Nanobody edits against the co-chaperonin GroES 2 of Vibrio vulnificus

The target is co-chaperonin GroES 2 from Vibrio vulnificus, a member of the family that caps the GroEL folding chamber. The binder is a nanobody of 112 residues. Everything said here about structure, contacts and ranking is computed, not measured: plausible, but untested at the bench.

Target sequence: MNIRPLNDKLIVERQEVENKSEGGIVLTSQSVKKSNRGKVIAAGLGKRLENGERASMEVKVGDVVIFNDGYGVKTEKMDGKEYLILSESDVLAIVE

Starting binder sequence: EVQLVESGGGLVQAGGSLRLSCVASGITLGKYYEAWYRQPPGNERDWVATIGKFRSTYADSVKGRFTVSRDNAKNTLYLQMNSLEPEDTATYYCWDQEKQIWGQGTLVTVSS

Backbone model:
């Protein structure tokens, strides 16, 4: 996929998370639930500033982020994969 | 013209080390992030490491063994690769966010 995010946008691949009980039992009726975690696949250069420079981006390719999955988060499907397009302001935390 | 040129690849035995270099011309590194990717023979290009202004991030498969760094005075990106494994065999590419360009790649072959 060749998508270049503009401004402060991020292309994020949502991570799938299995819910397991303590003791290793897999939840069979809901084997996979969507998480609010994702891996950043691409990142914009930052919002444009009045002087022609860009506001620094804290998030970069390779980061795993926890994000706010709200109204402004867009989904794009390509080649059978789902990608999220969100703003850096939708990111709540970087998992280190 | 904007150009990234990788060097430092070669044949190395498992457990060995290599340092890759990526010299930039026509662009100044460090304003945005740079990254290393690798493409194993017959496979897709995989992300390896990213260096930003304040911190670096690594793929799980290379954490603790690889270190990305940048020398702004030499306009050069580095990848120090230690404890190399046969699975690290690939063509390694540097990439720059600002211009979204790739280098030509340098081949690393790790023999057992």
């Amino acid at each position: 996929m060749n998508i270049r995010p503009l401004n402060d946008k991020l292309i994020v691949e949502r991570q799938e998370v299995e819910n397991k009980s303590e003791g290793g039992i897999v939840l069979t009726s809901q084997s996979v639930k969507k998480s609010n975690r994702g891996k950043v696949i691409a990142a914009g250069l930052g919002k444009r500033l009045e002087n022609g420079e860009r506001a620094s981006m804290e998030v970069k390719v390779g980061d795993v982020v926890i994000f706010n999955d709200g109204y402004g988060v867009k989904t794009e499907k390509m080649d059978g994969k789902e990608y999220l397009i969100l703003s850096e302001s939708d990111v709540l935390a970087i998992v280190e | 013209e904007v150009q990234l040129v990788e060097s430092g690849g070669g044949l190395v035995q498992a457990g060995g080390s290599l340092r890759l270099s990526c010299v930039a011309s026509g662009i100044t590194l460090g304003k945005y992030y740079e990254a290393w990717y690798r493409q194993p023979p017959g496979n897709e290009r995989d992300w390896v490491a990213t260096i930003g202004k304040f911190r670096s991030t690594y793929a799980d498969s290379v954490k603790g063994r690889f270190t990305v760094s940048r020398d702004n005075a030499k306009n050069t990106l580095y990848l120090q690769m230690n404890s190399l494994e046969p699975e690290d065999t690939a063509t390694y590419y540097c990439w720059d966010q600002e211009k979204q360009i790739w280098g030509q790649g340098t081949l690393v072959t790790v023999s057992s």

Both chains are numbered sequentially from their first residue, so the nanobody numbers follow no antibody scheme.

The modelled site on the target combines strand residues (Lys39, Ile41, Ala43, Gly62, Asp63, Lys81, Ile94) with loop residues (Arg4, Gly44, Leu45, Arg54, Glu58, Val59, Lys60, Val61). Positive charge from Lys60 and Arg54 lies close to greasy patches at Leu45 and Val61, with the acid Asp63 nearby.

In the starting binder, CDR1 supplies Lys31, Tyr32 and Tyr33, and CDR2 supplies Thr50, Arg55 and Thr57. CDR3 adds Gln97, which hydrogen-bonds through its side chain to the backbone of target Ala43 and Gly44, and Gln100, which rests on target Arg4. Framework Trp47 covers target Lys39, Val61 and Gly62. Each mutant below is compared with the template, meaning the best design so far.

1. What do tryptophan in place of Tyr32 and valine in place of Thr57 do together? In the template, Tyr32 (CDR1) lies against target Leu45 and Arg54, while Thr57 (CDR2) hydrogen-bonds to target Lys60 and Asp63 and rests on Gly62. The double mutant ranks far worse, and the template stays as it is. The model no longer places the binder with confidence, so the new contacts cannot be read. Valine cannot make threonine's hydrogen bonds and tryptophan is bulkier than tyrosine; either may contribute, but the pair does not separate them.

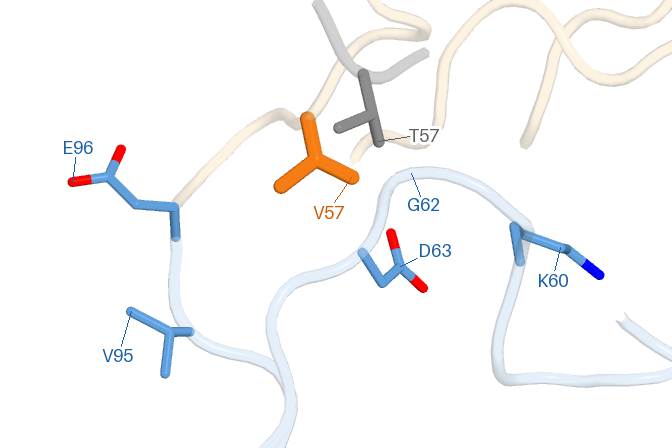
Valine in place of Thr57, with the old side chain in gray, the new one in orange and target residues Lys60, Gly62, Asp63, Val95 and Glu96 in blue. Only one of the repeated predictions is pictured each time, with dashes for its possible hydrogen bonds; the text goes by what most predictions agree on, which may be fewer bonds.

2. How does the template respond to tryptophan in place of Ser56? This CDR2 serine only grazes target Lys60. The edit is predicted to be strongly deleterious, and the template is kept. The binder's placement becomes uncertain. As this is a single edit, the effect belongs to position 56, and the likely reason is size: a large aromatic ring replaces one of the smallest side chains.

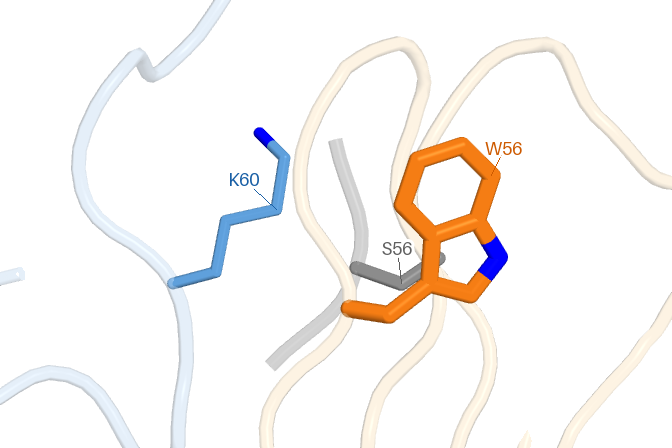
Tryptophan in place of Ser56, drawn with target residue Lys60.

3. Consider lysine in place of Phe54 together with isoleucine in place of Thr57, both in CDR2. Phe54 has no lasting contact with the target; Thr57 hydrogen-bonds to target Lys60 and Asp63 and touches Gly62. Does the pair help? It ranks far worse and is not carried forward. No trustworthy pose emerges. Isoleucine, being purely hydrocarbon, cannot replace the hydrogen bonds of Thr57, which may matter, though the lysine is not cleared of blame.

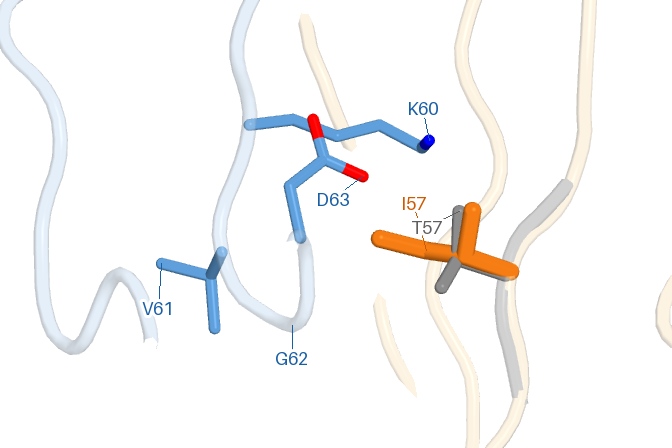
Isoleucine in place of Thr57, laid onto the earlier design's pose, with target residues Lys60, Val61, Gly62 and Asp63.

4. What follows from arginine in place of Lys31 and tyrosine in place of Arg55? Lys31 (CDR1) forms a salt bridge with target Glu53. Arg55 (CDR2) forms one with target Asp63, hydrogen-bonds to the backbone of Glu58 and lies along Lys60, whose like charge is close by. The double mutant is predicted to be highly deleterious, so the template stands. Its pose is unreliable. The first edit keeps a positive charge and the second removes one, so losing the partner of Asp63 is a reasonable suspicion, not a proven cause.

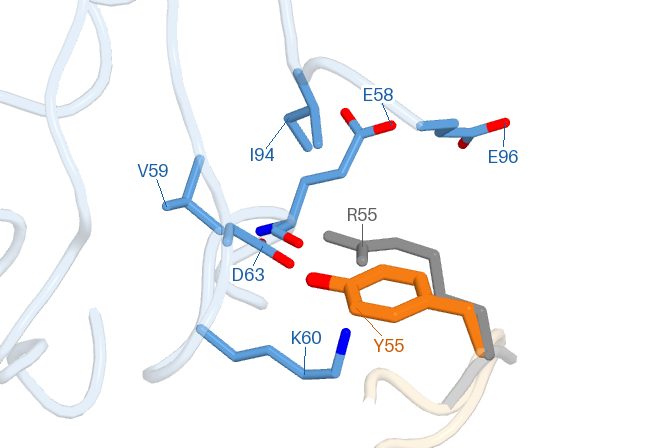
Tyrosine in place of Arg55, laid onto the earlier design's pose, with target residues Glu58, Val59, Lys60, Asp63, Ile94 and Glu96.

5. Can glutamine in place of Tyr32 be combined with serine in place of Thr57? Tyr32 covers target Leu45 and Arg54; Thr57 hydrogen-bonds to Lys60 and Asp63 and sits on Gly62. This mutant ranks far worse than the template, which is retained. The model cannot settle on a binding arrangement. Serine keeps the hydroxyl of threonine, whereas glutamine gives up the aromatic ring, so the loss at 32 may weigh more, but the two edits are not tested apart.

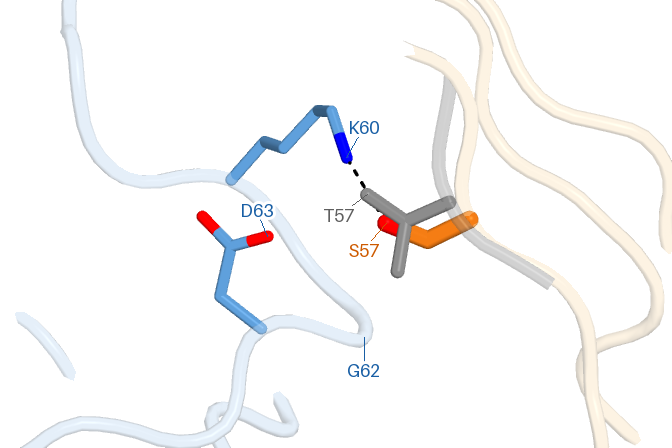
Serine in place of Thr57, with target residues Lys60, Gly62 and Asp63.

6. Now take two positions at the edge of the contact: threonine in place of Ser56 and glycine in place of Glu98. Ser56 (CDR2) is marginal to target Lys60, and Glu98 (CDR3) is marginal to Leu45. Does so little contact mean little effect? No: the pair ranks far worse, and neither edit is adopted. The predicted placement is lost. The slight contacts do not explain so large a drop; glycine's added flexibility in the CDR3 loop is one possibility.

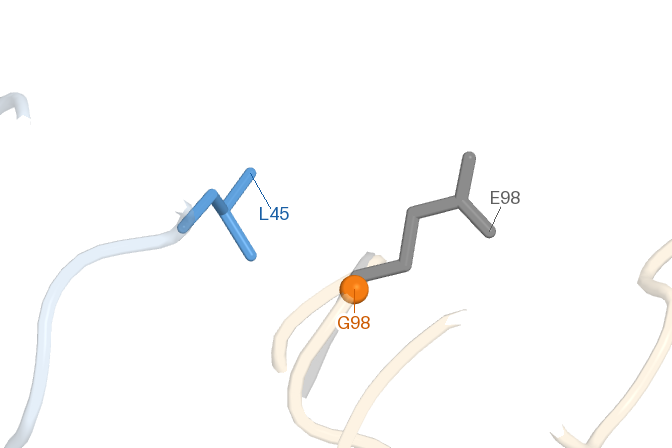
Glycine in place of Glu98, laid onto the earlier design's pose, with target residue Leu45.

7. What is the effect of asparagine in place of Tyr32 with methionine in place of Gln97? Tyr32 rests on target Leu45 and Arg54. Gln97 (CDR3) also touches Leu45, and its side chain hydrogen-bonds to the backbone of Ala43 and Gly44. The combination is predicted to be very deleterious, leaving the template unchanged. Its contacts cannot be read with any confidence. One edit removes an aromatic ring and the other an amide, so either loss, or both, could be responsible.

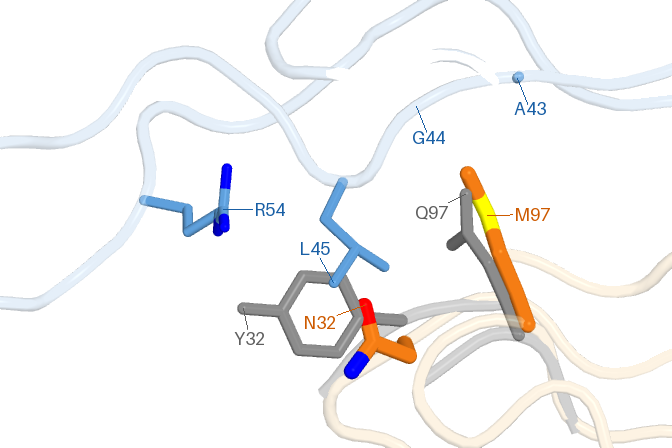
Methionine in place of Gln97 and asparagine in place of Tyr32, laid onto the earlier design's pose, with target residues Ala43, Gly44, Leu45 and Arg54.

8. Suppose the amide is kept but shortened: asparagine in place of Gln97, along with asparagine in place of Thr50. Gln97 hydrogen-bonds to the backbone of target Ala43 and Gly44 and touches Leu45; Thr50 (CDR2) hydrogen-bonds to the backbone of Val61 and lies on Lys60. Is the chemistry preserved well enough? The mutant ranks far worse, and the template remains. No dependable pose is found. Asparagine at 97 may be too short to reach as glutamine does, but the edit at 50 could equally be at fault.

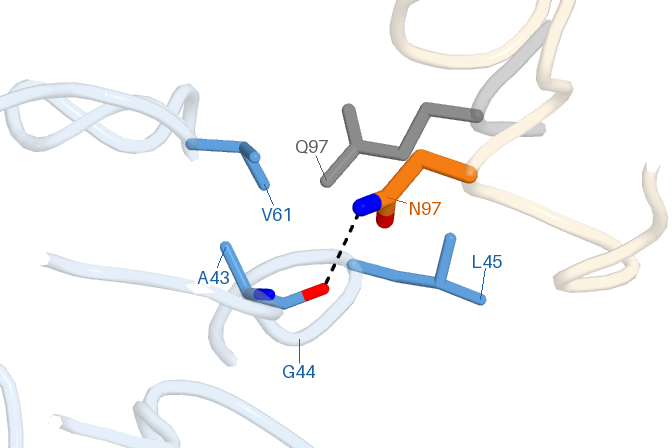
Asparagine in place of Gln97, with target residues Ala43, Gly44, Leu45 and Val61.

9. What happens with methionine in place of Tyr33, and nothing else? This CDR1 tyrosine lies against target Lys60 and Val61. The edit is predicted to be beneficial, and methionine enters the template. Met33 now touches Ala43 and Lys60. Nearby, Thr50 loses its packing on Lys60, Thr57 loses its hydrogen bond to Lys60, and Arg55 no longer sits close to that like charge. A slimmer side chain without a ring probably suits this spot better, and easing the repulsion at Arg55 may help too.

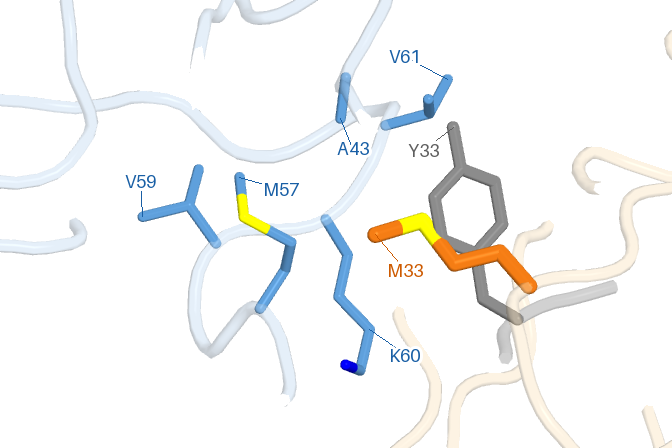
Methionine in place of Tyr33, with target residues Ala43, Met57, Val59, Lys60 and Val61.

10. Next, aspartate in place of Met33 joins lysine in place of Phe54. Met33 touches target Ala43 and Lys60; Phe54 still has no steady partner. How does the pair fare? It ranks better, and both edits are carried forward. Asp33 forms a salt bridge with Lys60 and also lies against it, while Lys54 gains no steady contact and Thr50 loses its packing on Val61. Opposite charges meeting at Lys60 offer a natural explanation, though the contribution of Lys54 is not isolated.

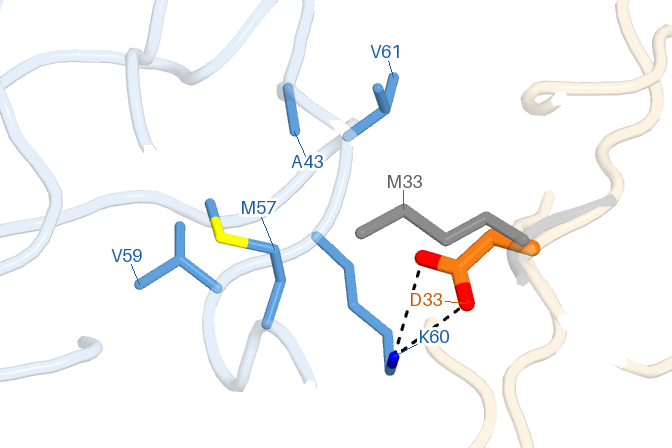
Aspartate in place of Met33, with target residues Ala43, Met57, Val59, Lys60 and Val61.

11. Can the ring be moved along CDR1, with alanine in place of Tyr32 and tyrosine in place of Asp33? In the template, Tyr32 covers target Leu45 and Arg54, and Asp33 is paired with Lys60. The double mutant is predicted to be severely deleterious, and the template is untouched. The binder can no longer be placed reliably. Alanine is too small to cover what Tyr32 covers, and tyrosine lacks the negative charge of Asp33; the two losses cannot be weighed separately.

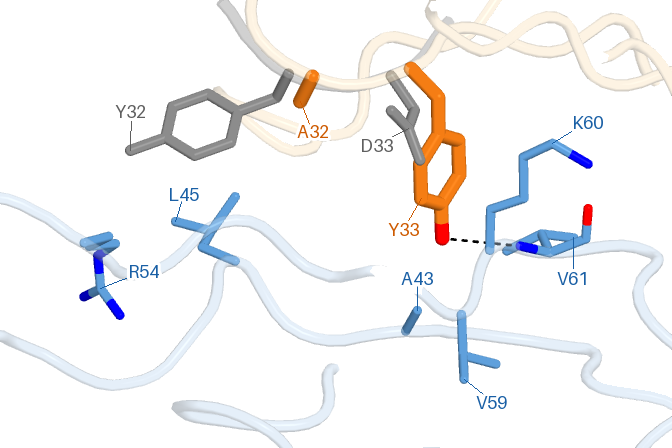
Tyrosine in place of Asp33 and alanine in place of Tyr32, with target residues Ala43, Leu45, Arg54, Val59, Lys60 and Val61.

12. What of serine in place of Lys31 with valine in place of Thr57? In the current template Lys31 merely brushes target Glu53, and Thr57 has only slight contact with Val61 and Asp63. The mutant ranks better, and both edits join the template. Ser31 has no steady contact, while Val57 now lies against Lys60 and Gly62. A hydrophobic side chain may suit position 57 once threonine's hydrogen bonds are gone, but the share owed to Ser31 is unknown.

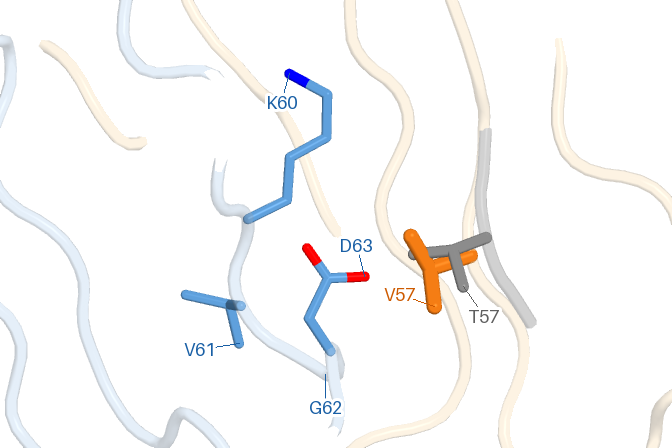
Valine in place of Thr57, with target residues Lys60, Val61, Gly62 and Asp63.

13. Does threonine in place of Ser56 matter when tried alone? Ser56 has no steady contact with the target in this template. The edit is predicted to be neutral, and serine is kept. Thr56 finds no steady contact either, which fits the result: a small polar residue replaces another, facing nothing in particular.

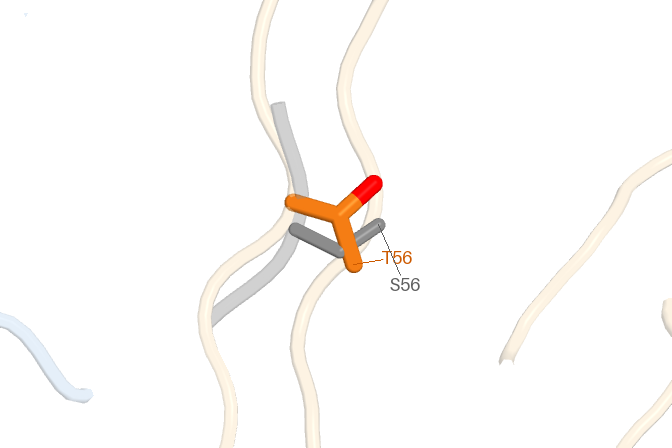
Threonine in place of Ser56, with no target residue close enough to be drawn.

14. What if two original residues return, as tyrosine in place of Asp33 and threonine in place of Val57? Asp33 holds its salt bridge with target Lys60, and Val57 rests on Lys60 and Gly62. The double mutant ranks far worse, so aspartate and valine stay. Its pose is not trustworthy. Losing the negative charge opposite Lys60 is a plausible cause, with the loss of valine's hydrophobic surface as another.

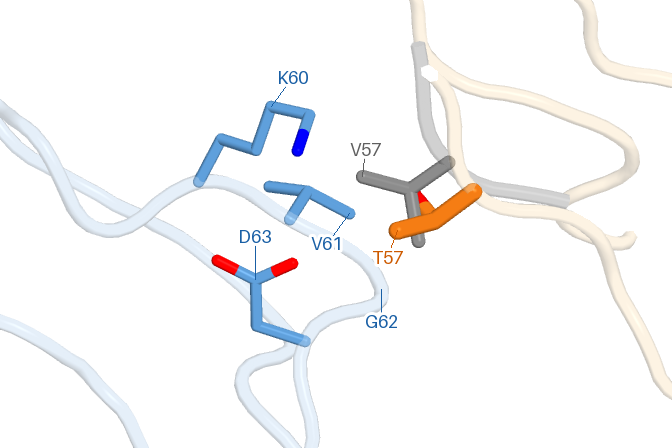
Threonine in place of Val57, with target residues Lys60, Val61, Gly62 and Asp63.

15. How do methionine in place of Arg55 and tyrosine in place of Val57 perform together? Arg55 forms a salt bridge with target Asp63, hydrogen-bonds to the backbone of Glu58 and lies on Lys60; Val57 touches Lys60 and Gly62. The pair is predicted to be strongly deleterious and is dropped. The model offers no firm placement. Methionine has no charge to offer Asp63, and tyrosine is much larger than valine, so both changes are suspects.

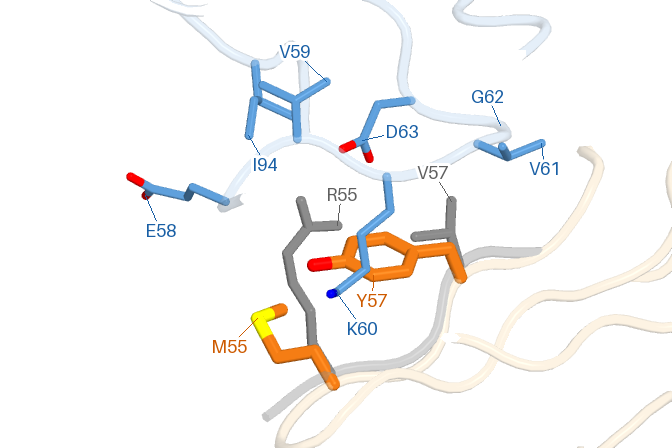
Tyrosine in place of Val57 and methionine in place of Arg55, laid onto the earlier design's pose, with target residues Glu58, Val59, Lys60, Val61, Gly62, Asp63 and Ile94.

16. Would a polar but uncharged residue serve at 55? Here threonine in place of Arg55 comes with asparagine in place of Gly52. Arg55 pairs with target Asp63, hydrogen-bonds to the backbone of Glu58 and covers Lys60; Gly52 (CDR2) just reaches Lys60. The mutant ranks far worse, and the template holds. Where the binder would sit is unclear. Threonine is shorter than arginine and uncharged, a likely handicap, yet the added side chain at 52 may also do harm.

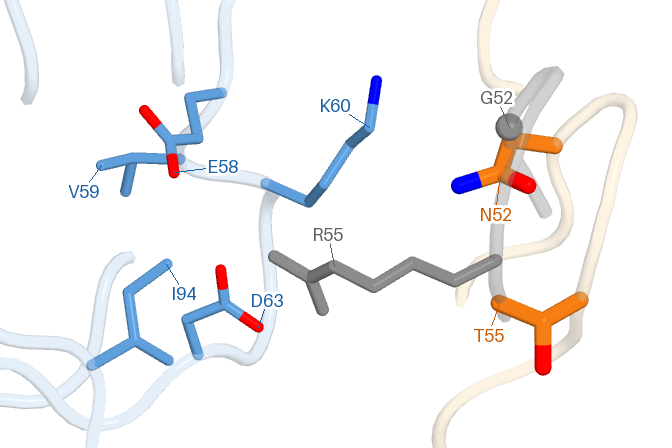
Threonine in place of Arg55 and asparagine in place of Gly52, with target residues Glu58, Val59, Lys60, Asp63 and Ile94.

17. Glutamine in place of Tyr32 returns, now with alanine in place of Val57. Tyr32 covers target Leu45 and Arg54; Val57 covers Lys60 and Gly62. Is the newer template more tolerant? The pair still ranks far worse and is set aside. This time the contacts can be read: Gln32 hydrogen-bonds to the backbone of Leu45 and touches its side, but no longer meets Arg54, and Ala57 only skims Asp63. Lost contact surface at both positions probably outweighs the new hydrogen bond.

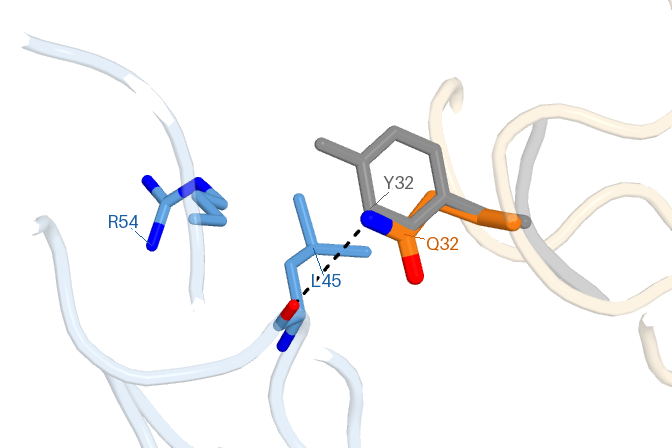
Glutamine in place of Tyr32, with target residues Leu45 and Arg54.

18. What does arginine in place of Thr50 do by itself? The threonine side chain hydrogen-bonds to the backbone of target Val61. The edit is predicted to be highly deleterious, and threonine stays. No confident arrangement survives. With a single edit, the fault lies at position 50; arginine is far larger, and its positive charge is unlikely to be welcome near Lys60.

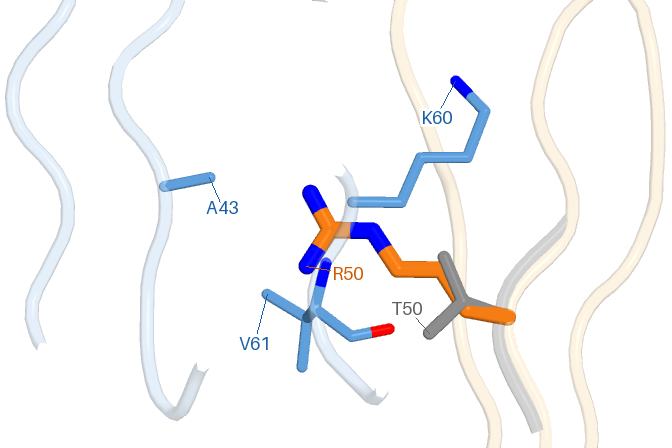
Arginine in place of Thr50, laid onto the earlier design's pose, with target residues Ala43, Lys60 and Val61.

19. Could a second acid help, as aspartate in place of Gly52 alongside leucine in place of Val57? Gly52 makes slight contact with target Lys60, and Val57 lies on Lys60 and Gly62. The mutant ranks far worse, and the template keeps glycine and valine. The predicted pose dissolves. An acid near Lys60 might be expected to help, so charge does not explain the result; the added bulk at one or both positions may.

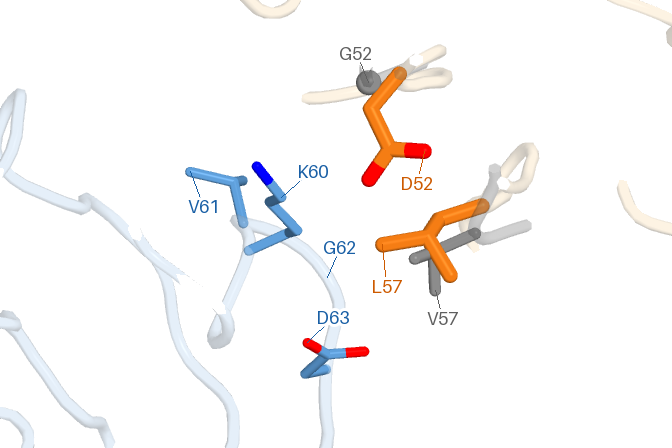
Leucine in place of Val57 and aspartate in place of Gly52, with target residues Lys60, Val61, Gly62 and Asp63.

The best design is therefore the template from paragraph 12. It differs from the start by serine at 31, aspartate at 33, lysine at 54 and valine at 57, and it is predicted to rank far better than the start.

Final binder sequence: EVQLVESGGGLVQAGGSLRLSCVASGITLGSYDEAWYRQPPGNERDWVATIGKKRSVYADSVKGRFTVSRDNAKNTLYLQMNSLEPEDTATYYCWDQEKQIWGQGTLVTVSS

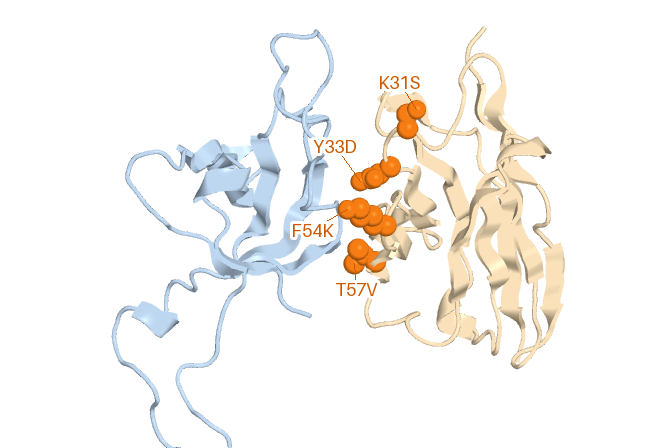
The whole final complex, with the target in pale blue, the binder in pale orange and the side chains that differ from the start as orange spheres.

What does this target want from a binder? The predictions favor meeting its charges with opposite ones. Opposite target Lys60, position 33 does best with an acid: methionine alone improves on tyrosine, aspartate arrives with a further gain, and tyrosine fails both times it returns, though always beside another edit. Opposite target Asp63, position 55 favors arginine; tyrosine, methionine and threonine all accompany large losses, again in pairs.

Position 32 favors tyrosine over Leu45 and Arg54, since tryptophan, glutamine, asparagine and alanine all appear in failing pairs. Threonine at 50 and glutamine at 97 are worth keeping for their side-chain hydrogen bonds to the target's backbone; the evidence is firmest at 50, where arginine fails alone. Position 57 depends on context: valine belongs to the best design but also to a failed pair in the original background, and no other residue tried there brings a gain.

The predictions also favor avoiding bulk at the margins. Position 56 accepts serine or threonine but not tryptophan, and Gly52 is best left alone, although its replacements were only tried in pairs. Trp47 and Gln100 keep their contacts throughout the improvements but were never varied, so their importance is inferred from contact alone.